# Fitting a helical minibinder to an HPt domain-containing protein

A phenylalanine, the second of two side by side on a helix, was the landmark of the site examined here. It belonged to the target, an HPt domain-containing protein from Candidatus Roizmanbacteria.

Target sequence: MVDFDLKSYTALYLKNAQEEIRLIRSFIDQKDVDVKTLHRVCHTLKGQSFFMGFDDIGLKALELETYFKAKLENTQVNEINVEAILTEIEKLIVVHVIPSKEGIHGSPPTRG

Starting minibinder, 64 residues long: DALRLYRRMIEAAEKASSEREAAEALREVLSEYKEEAREEGVSEEEIERVIEEAIKYMLKYFFQ

All structures and effects on binding described here came from computational prediction, and none from experiment. Each mutant carried one mutation of the template, meaning the best design so far, and was carried forward only if it improved on that template.

## 1. R20L

R20L, in the binder's second helix, raised the predicted affinity. The starting design had no reliable placement on the target, whereas the mutant docked with Leu20 against target Phe50. Leucine probably offered the aromatic ring a better nonpolar partner than the flexible, charged arginine had. This mutant became the template.

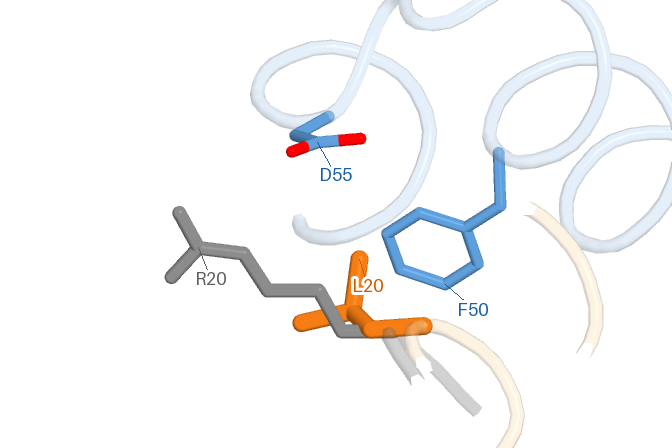
R20L is shown with target Phe50 and Asp55, with the old side chain in gray, the new one in orange and target residues in blue. Each close-up shows one of several predicted models, with close polar atoms joined by dashes; some don't hold up in repeat predictions, and the text doesn't count them.

## 2. S31E

When S31E was introduced into the second helix, the modelled complex was weaker. Ser31 had only grazed target Val2 and Phe4, yet with glutamate the binder's placement became uncertain. A longer, negative side chain may have been unwelcome beside a target loop that also carried Asp3.

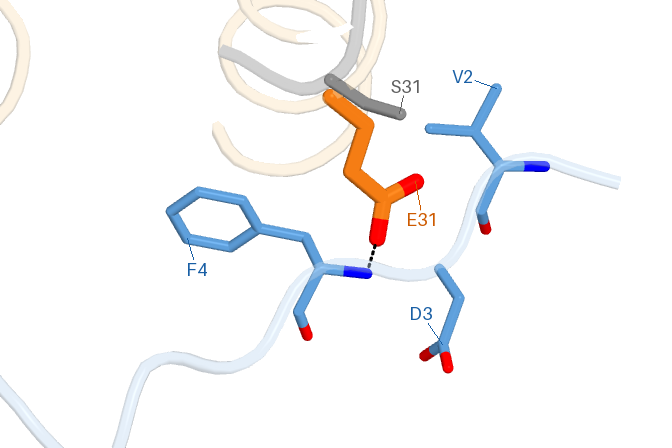
S31E is shown with target Val2, Asp3 and Phe4.

## 3. M9Q

Following M9Q in the first helix, predicted binding was essentially unaltered. Met9 had rested against target Phe51, while the more polar glutamine scarcely reached it. This contact apparently contributed little, and the template kept methionine.

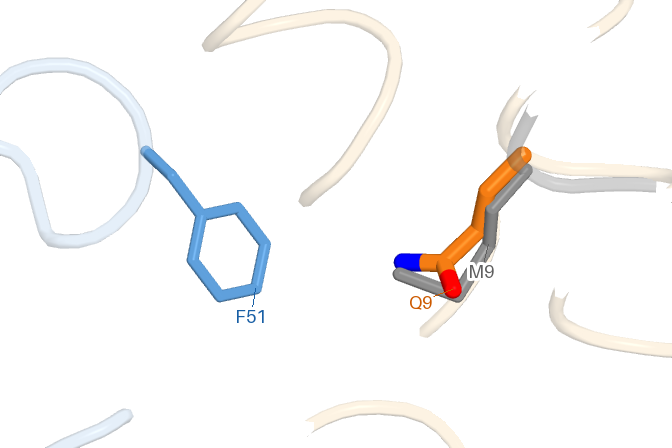
M9Q is shown with target Phe51.

## 4. L59S

In terms of predicted binding, L59S in the third helix made the binder far inferior to the template. Leu59 had nestled among target Leu12, Gln48 and Phe51, with a backbone hydrogen bond to Gln48. With serine, no dependable docking remained, presumably because a small polar group could not fill that largely nonpolar space.

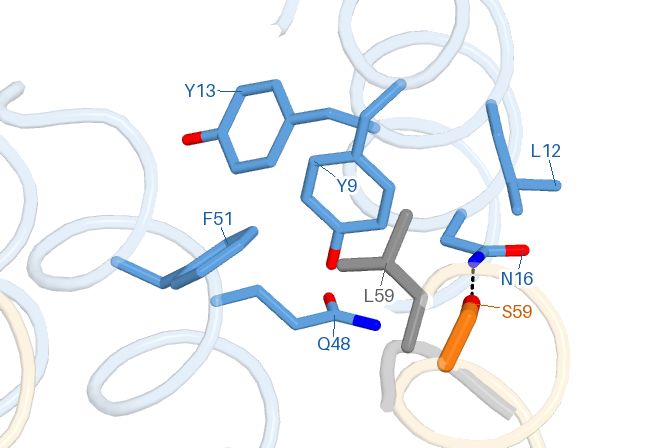
L59S is shown with target residues including Leu12, Gln48 and Phe51.

## 5. I55V

I55V, in the third helix, moved the computed affinity up. Both isoleucine and valine lay against target Tyr9 and Phe51, so the contacts did not explain the gain. Being one carbon smaller, valine may have fitted the two rings more comfortably. Val55 joined Leu20 in the template.

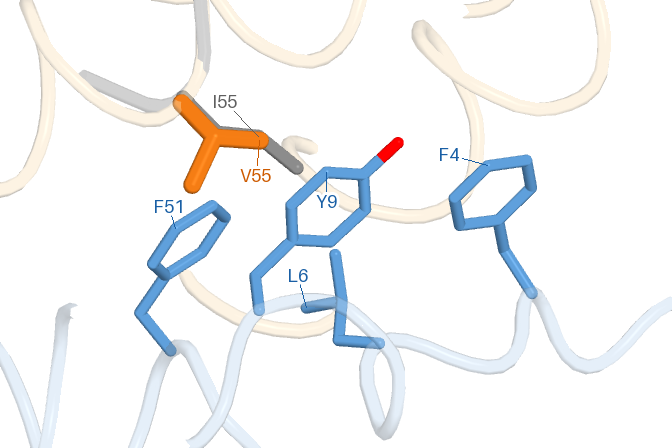
I55V is shown with target Phe4, Leu6, Tyr9 and Phe51.

## 6. E24R

With E24R introduced into the second helix, the complex was predicted to be much tighter. Neither residue at position 24 made a lasting target contact, but binder Arg27, one turn away, now lay against target Phe51. Removing the glutamate may have released Arg27 from an attraction within its own helix. Arg24 was carried forward.

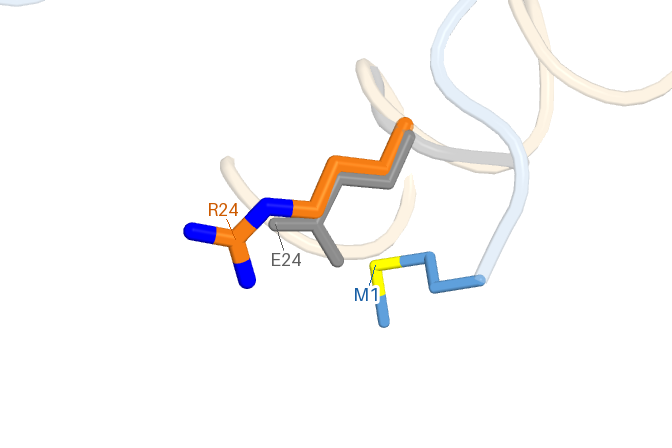
E24R is shown with target Met1.

## 7. L26M

After L26M in the second helix, modelled binding was reduced. Methionine still met target Phe51, as leucine had, but binder Arg27 and Leu30 lost their contacts with that ring. New contacts from binder Leu20 to target Asp55 and from Arg27 to target Asp3 evidently did not compensate. The longer side chain may have disturbed its neighbours' fit.

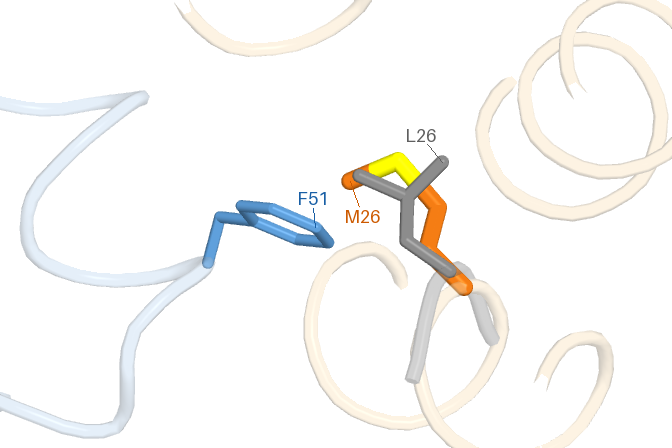
L26M is shown with target Phe51.

## 8. E19P

E19P, in the second helix, left the binder far behind the template in expected binding. Glu19 had lain against target Lys46 and Phe50, forming a salt bridge with the lysine. Proline kept only the Phe50 contact, and binder Leu59 parted from target Phe51. The lost charge pair was a likely cause, though proline could also have altered the backbone.

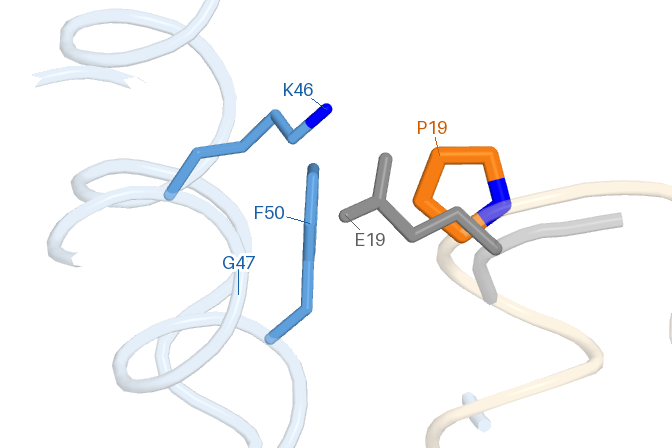
E19P is shown with target Lys46, Gly47 and Phe50.

## 9. E28R

E28R, in the second helix, left the predicted affinity about level. Glu28 had merely brushed target Val2, and arginine found no consistent partner. Tolerance of a charge reversal suggested a position facing mostly solvent. The template kept Glu28.

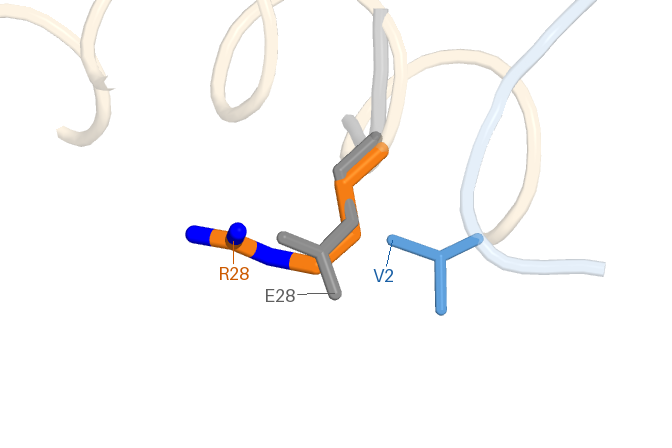
E28R is shown with target Val2.

## 10. M58A

When M58A was made in the third helix, the computed complex was much weaker. Alanine still touched target Phe51, as methionine had, so the contacts alone did not account for the drop. A methyl group probably covered less of the ring and may have left a gap between the binder's helices.

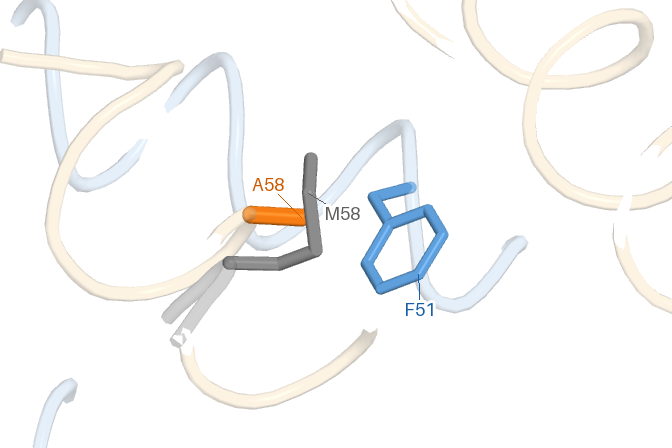
M58A is shown with target Phe51.

## 11. I51Y

Following I51Y in the binder's third helix, predicted binding fell sharply. Ile51 had contacted target Phe4 and Tyr9, whereas tyrosine met Asp5 and Tyr9. Binder Met9 and Arg27 lost target Phe51, and binder Glu19 left target Phe50 and approached the like-charged target Glu65. Although binder Val55 gained target Leu6, the bulky ring seemed to have pushed the interface out of register.

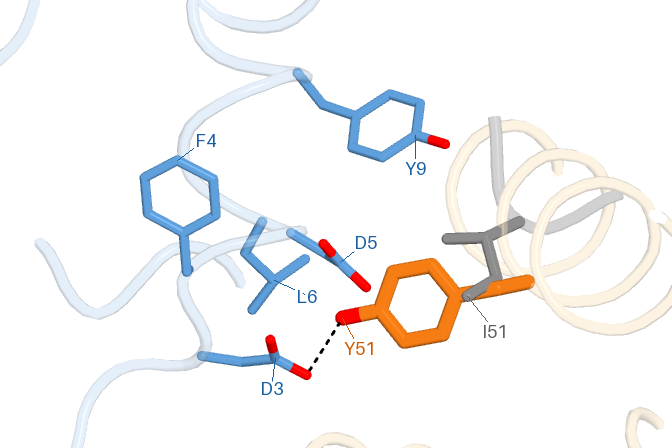
I51Y is shown with target residues including Phe4, Asp5 and Tyr9.

## 12. L30M

For binding the target, L30M in the second helix was predicted to be far inferior to the template. Methionine retained leucine's contacts with target Phe4 and Phe51 and added Leu6, but binder Arg27 lost its packing against Phe51. As at position 26, branched leucine appeared to suit the space better than a longer, more flexible chain.

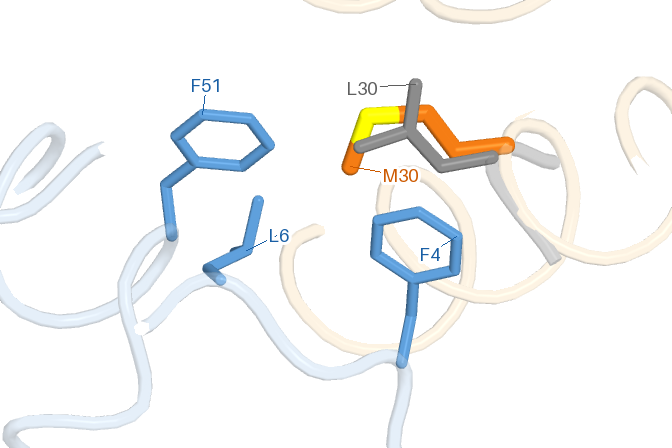
L30M is shown with target Phe4, Leu6 and Phe51.

## 13. F63H

F63H, at the end of the third helix, sent the computed affinity steeply down. Phe63 had covered target Thr44, Gly47, Gln48 and Phe51, with a backbone hydrogen bond to Thr44. Histidine only skimmed target Arg40 and Thr44, while binder Arg27 lost target Phe51 and binder Leu20 gained target Asp55. The smaller, more polar ring probably matched the shallow surface over Gly47 poorly.

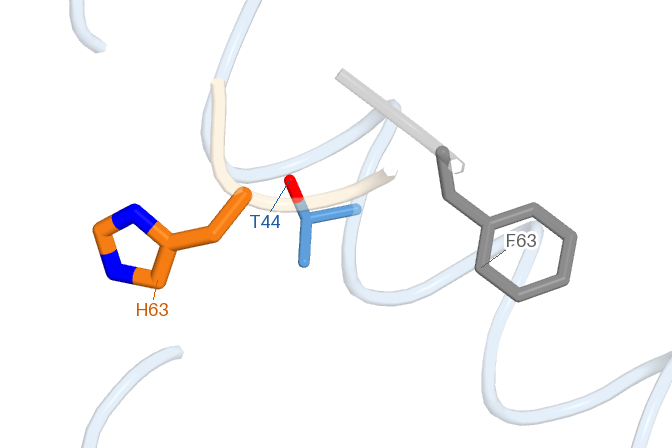
F63H is shown with target Thr44, with the old binder laid onto the new pose.

## 14. A23K

Once A23K was introduced into the second helix, the predicted complex was far weaker. Ala23 had sat against target Phe50, and the lysine mutant could not be placed with any certainty. The close approach that a methyl group allowed probably left no room for a long, charged chain.

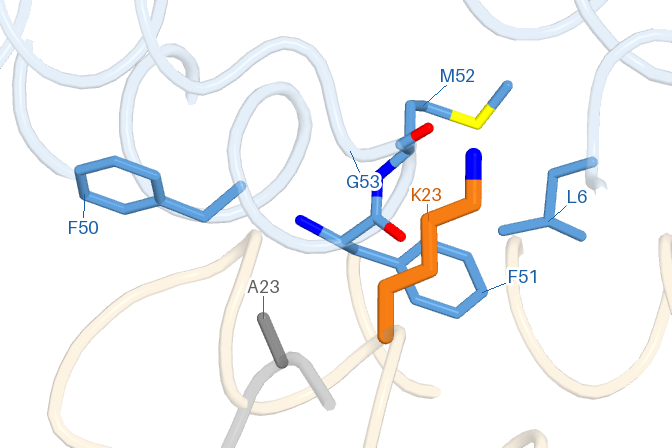
A23K is shown laid onto the earlier design's pose, with target residues including Phe50, Phe51 and Gly53.

## 15. F63Y

After F63Y in the third helix, modelled binding was greatly reduced. Tyrosine preserved phenylalanine's contacts and added a hydrogen bond to the backbone of target Gly47, but binder Met9 and Leu59 came away from target Phe51. Accommodating the hydroxyl may have cost more than the bond returned. Together with histidine, this suggested a poor tolerance for polar rings here.

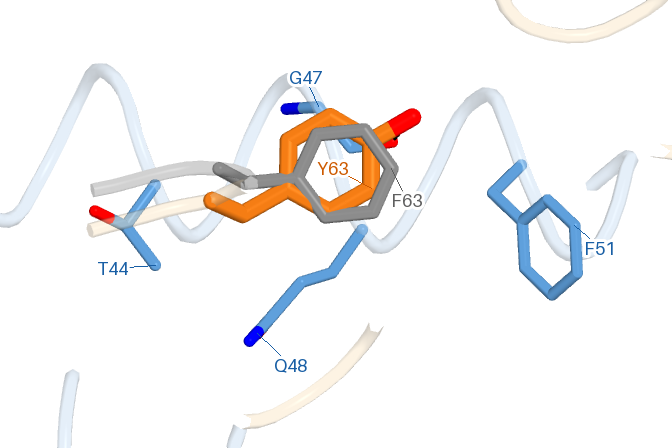
F63Y is shown with target Thr44, Gly47, Gln48 and Phe51.

## 16. K34L

In expected binding, K34L in the second helix put the binder far below the template. Lys34 had lain against target Phe4, which leucine hardly reached, and binder Arg27 lost its packing against target Phe51. Lysine may have suited the ring through its long hydrocarbon stem and its positive charge.

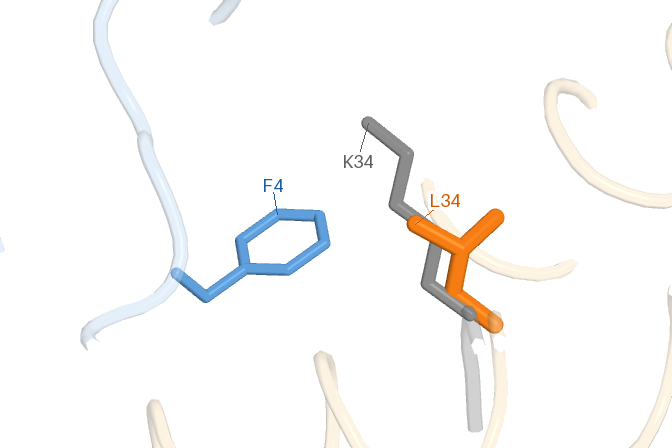
K34L is shown with target Phe4.

## 17. L59T

L59T, in the third helix, lowered the predicted affinity greatly. Leucine's contacts with target Leu12, Gln48 and Phe51 gave way to an unreliable docking, as they had with serine. Threonine's extra methyl group was apparently no substitute for leucine's nonpolar reach.

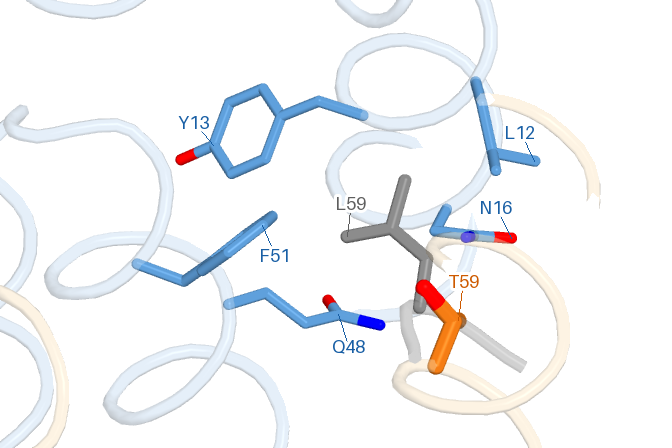
L59T is shown with target residues including Leu12, Gln48 and Phe51.

## 18. K34F

When K34F was placed in the second helix, the modelled complex was much weaker. Unlike lysine, phenylalanine held no contact with target Phe4. Binder Arg27 and Leu59 also lost target Phe51, though binder Leu20 gained target Asp55. As with leucine, hydrophobicity seemed unable to replace lysine's flexibility or charge.

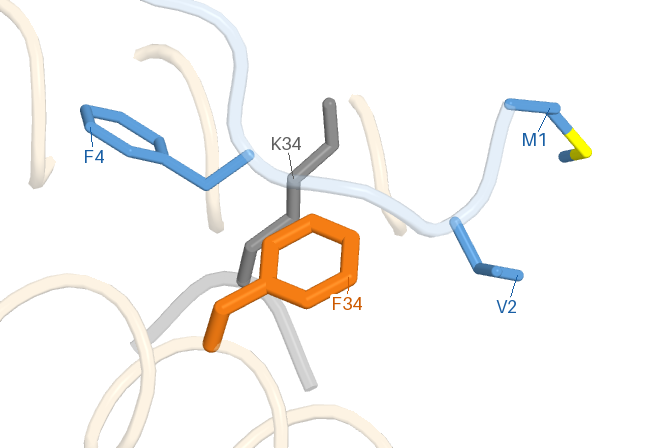
K34F is shown with target Met1, Val2 and Phe4.

## 19. E28Q

Following E28Q in the second helix, computed binding was much the same. A glancing contact with target Val2 was exchanged for an equally faint one with target Met1. Negative, positive and neutral side chains had thus fared alike, consistent with a peripheral position. The mutation was not kept.

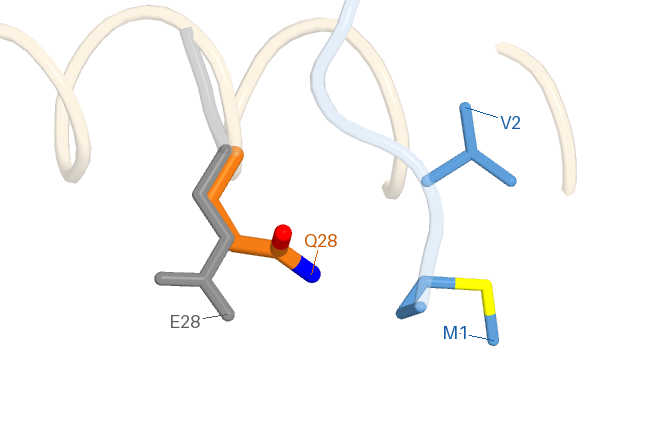
E28Q is shown with target Met1 and Val2.

## The final design and the target's preferences

The best design combined R20L, E24R and I55V. It was predicted to bind far better than the starting design, and its interface was modelled with confidence.

Final sequence: DALRLYRRMIEAAEKASSELEAARALREVLSEYKEEAREEGVSEEEIERVIEEAVKYMLKYFFQ

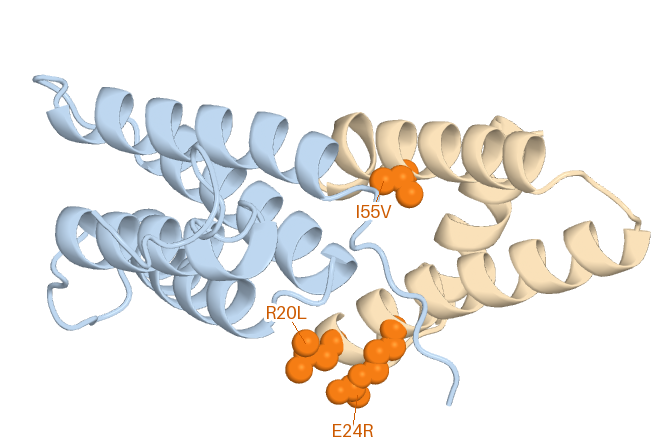
The final complex is shown with the target in pale blue, the binder in pale orange and the side chains changed by R20L, E24R and I55V as orange spheres.

Above all, the predictions favored a closely fitted, mostly nonpolar collar around target Phe51. Binder Leu26, Leu30, Val55, Met58, Leu59 and Phe63 supplied it, with Met9 a more dispensable member. Binder Arg27 also lay against the ring, while forming a salt bridge with target Asp3 and hydrogen bonds to the backbone of target Phe50 and Phe51. Arginine was preferred to glutamate at binder position 24, perhaps because it helped Arg27 into place.

Beside target Phe50, the predictions favored leucine at binder position 20, a small alanine at 23, and a glutamate at 19 that paired with target Lys46. Along target Phe4, they favored serine at binder position 31, lysine at 34 and isoleucine at 51. Position 28 accepted every charge tried.

The changes to the binder that they disfavored were methionine at 26 or 30, small side chains at 58 or 59, and more polar rings at 63. They also went against long, charged residues at 23 or 31, proline at 19, a bulky ring at 51 and hydrophobic replacements at 34. An added contact was generally a poor trade when it loosened the packing around target Phe51.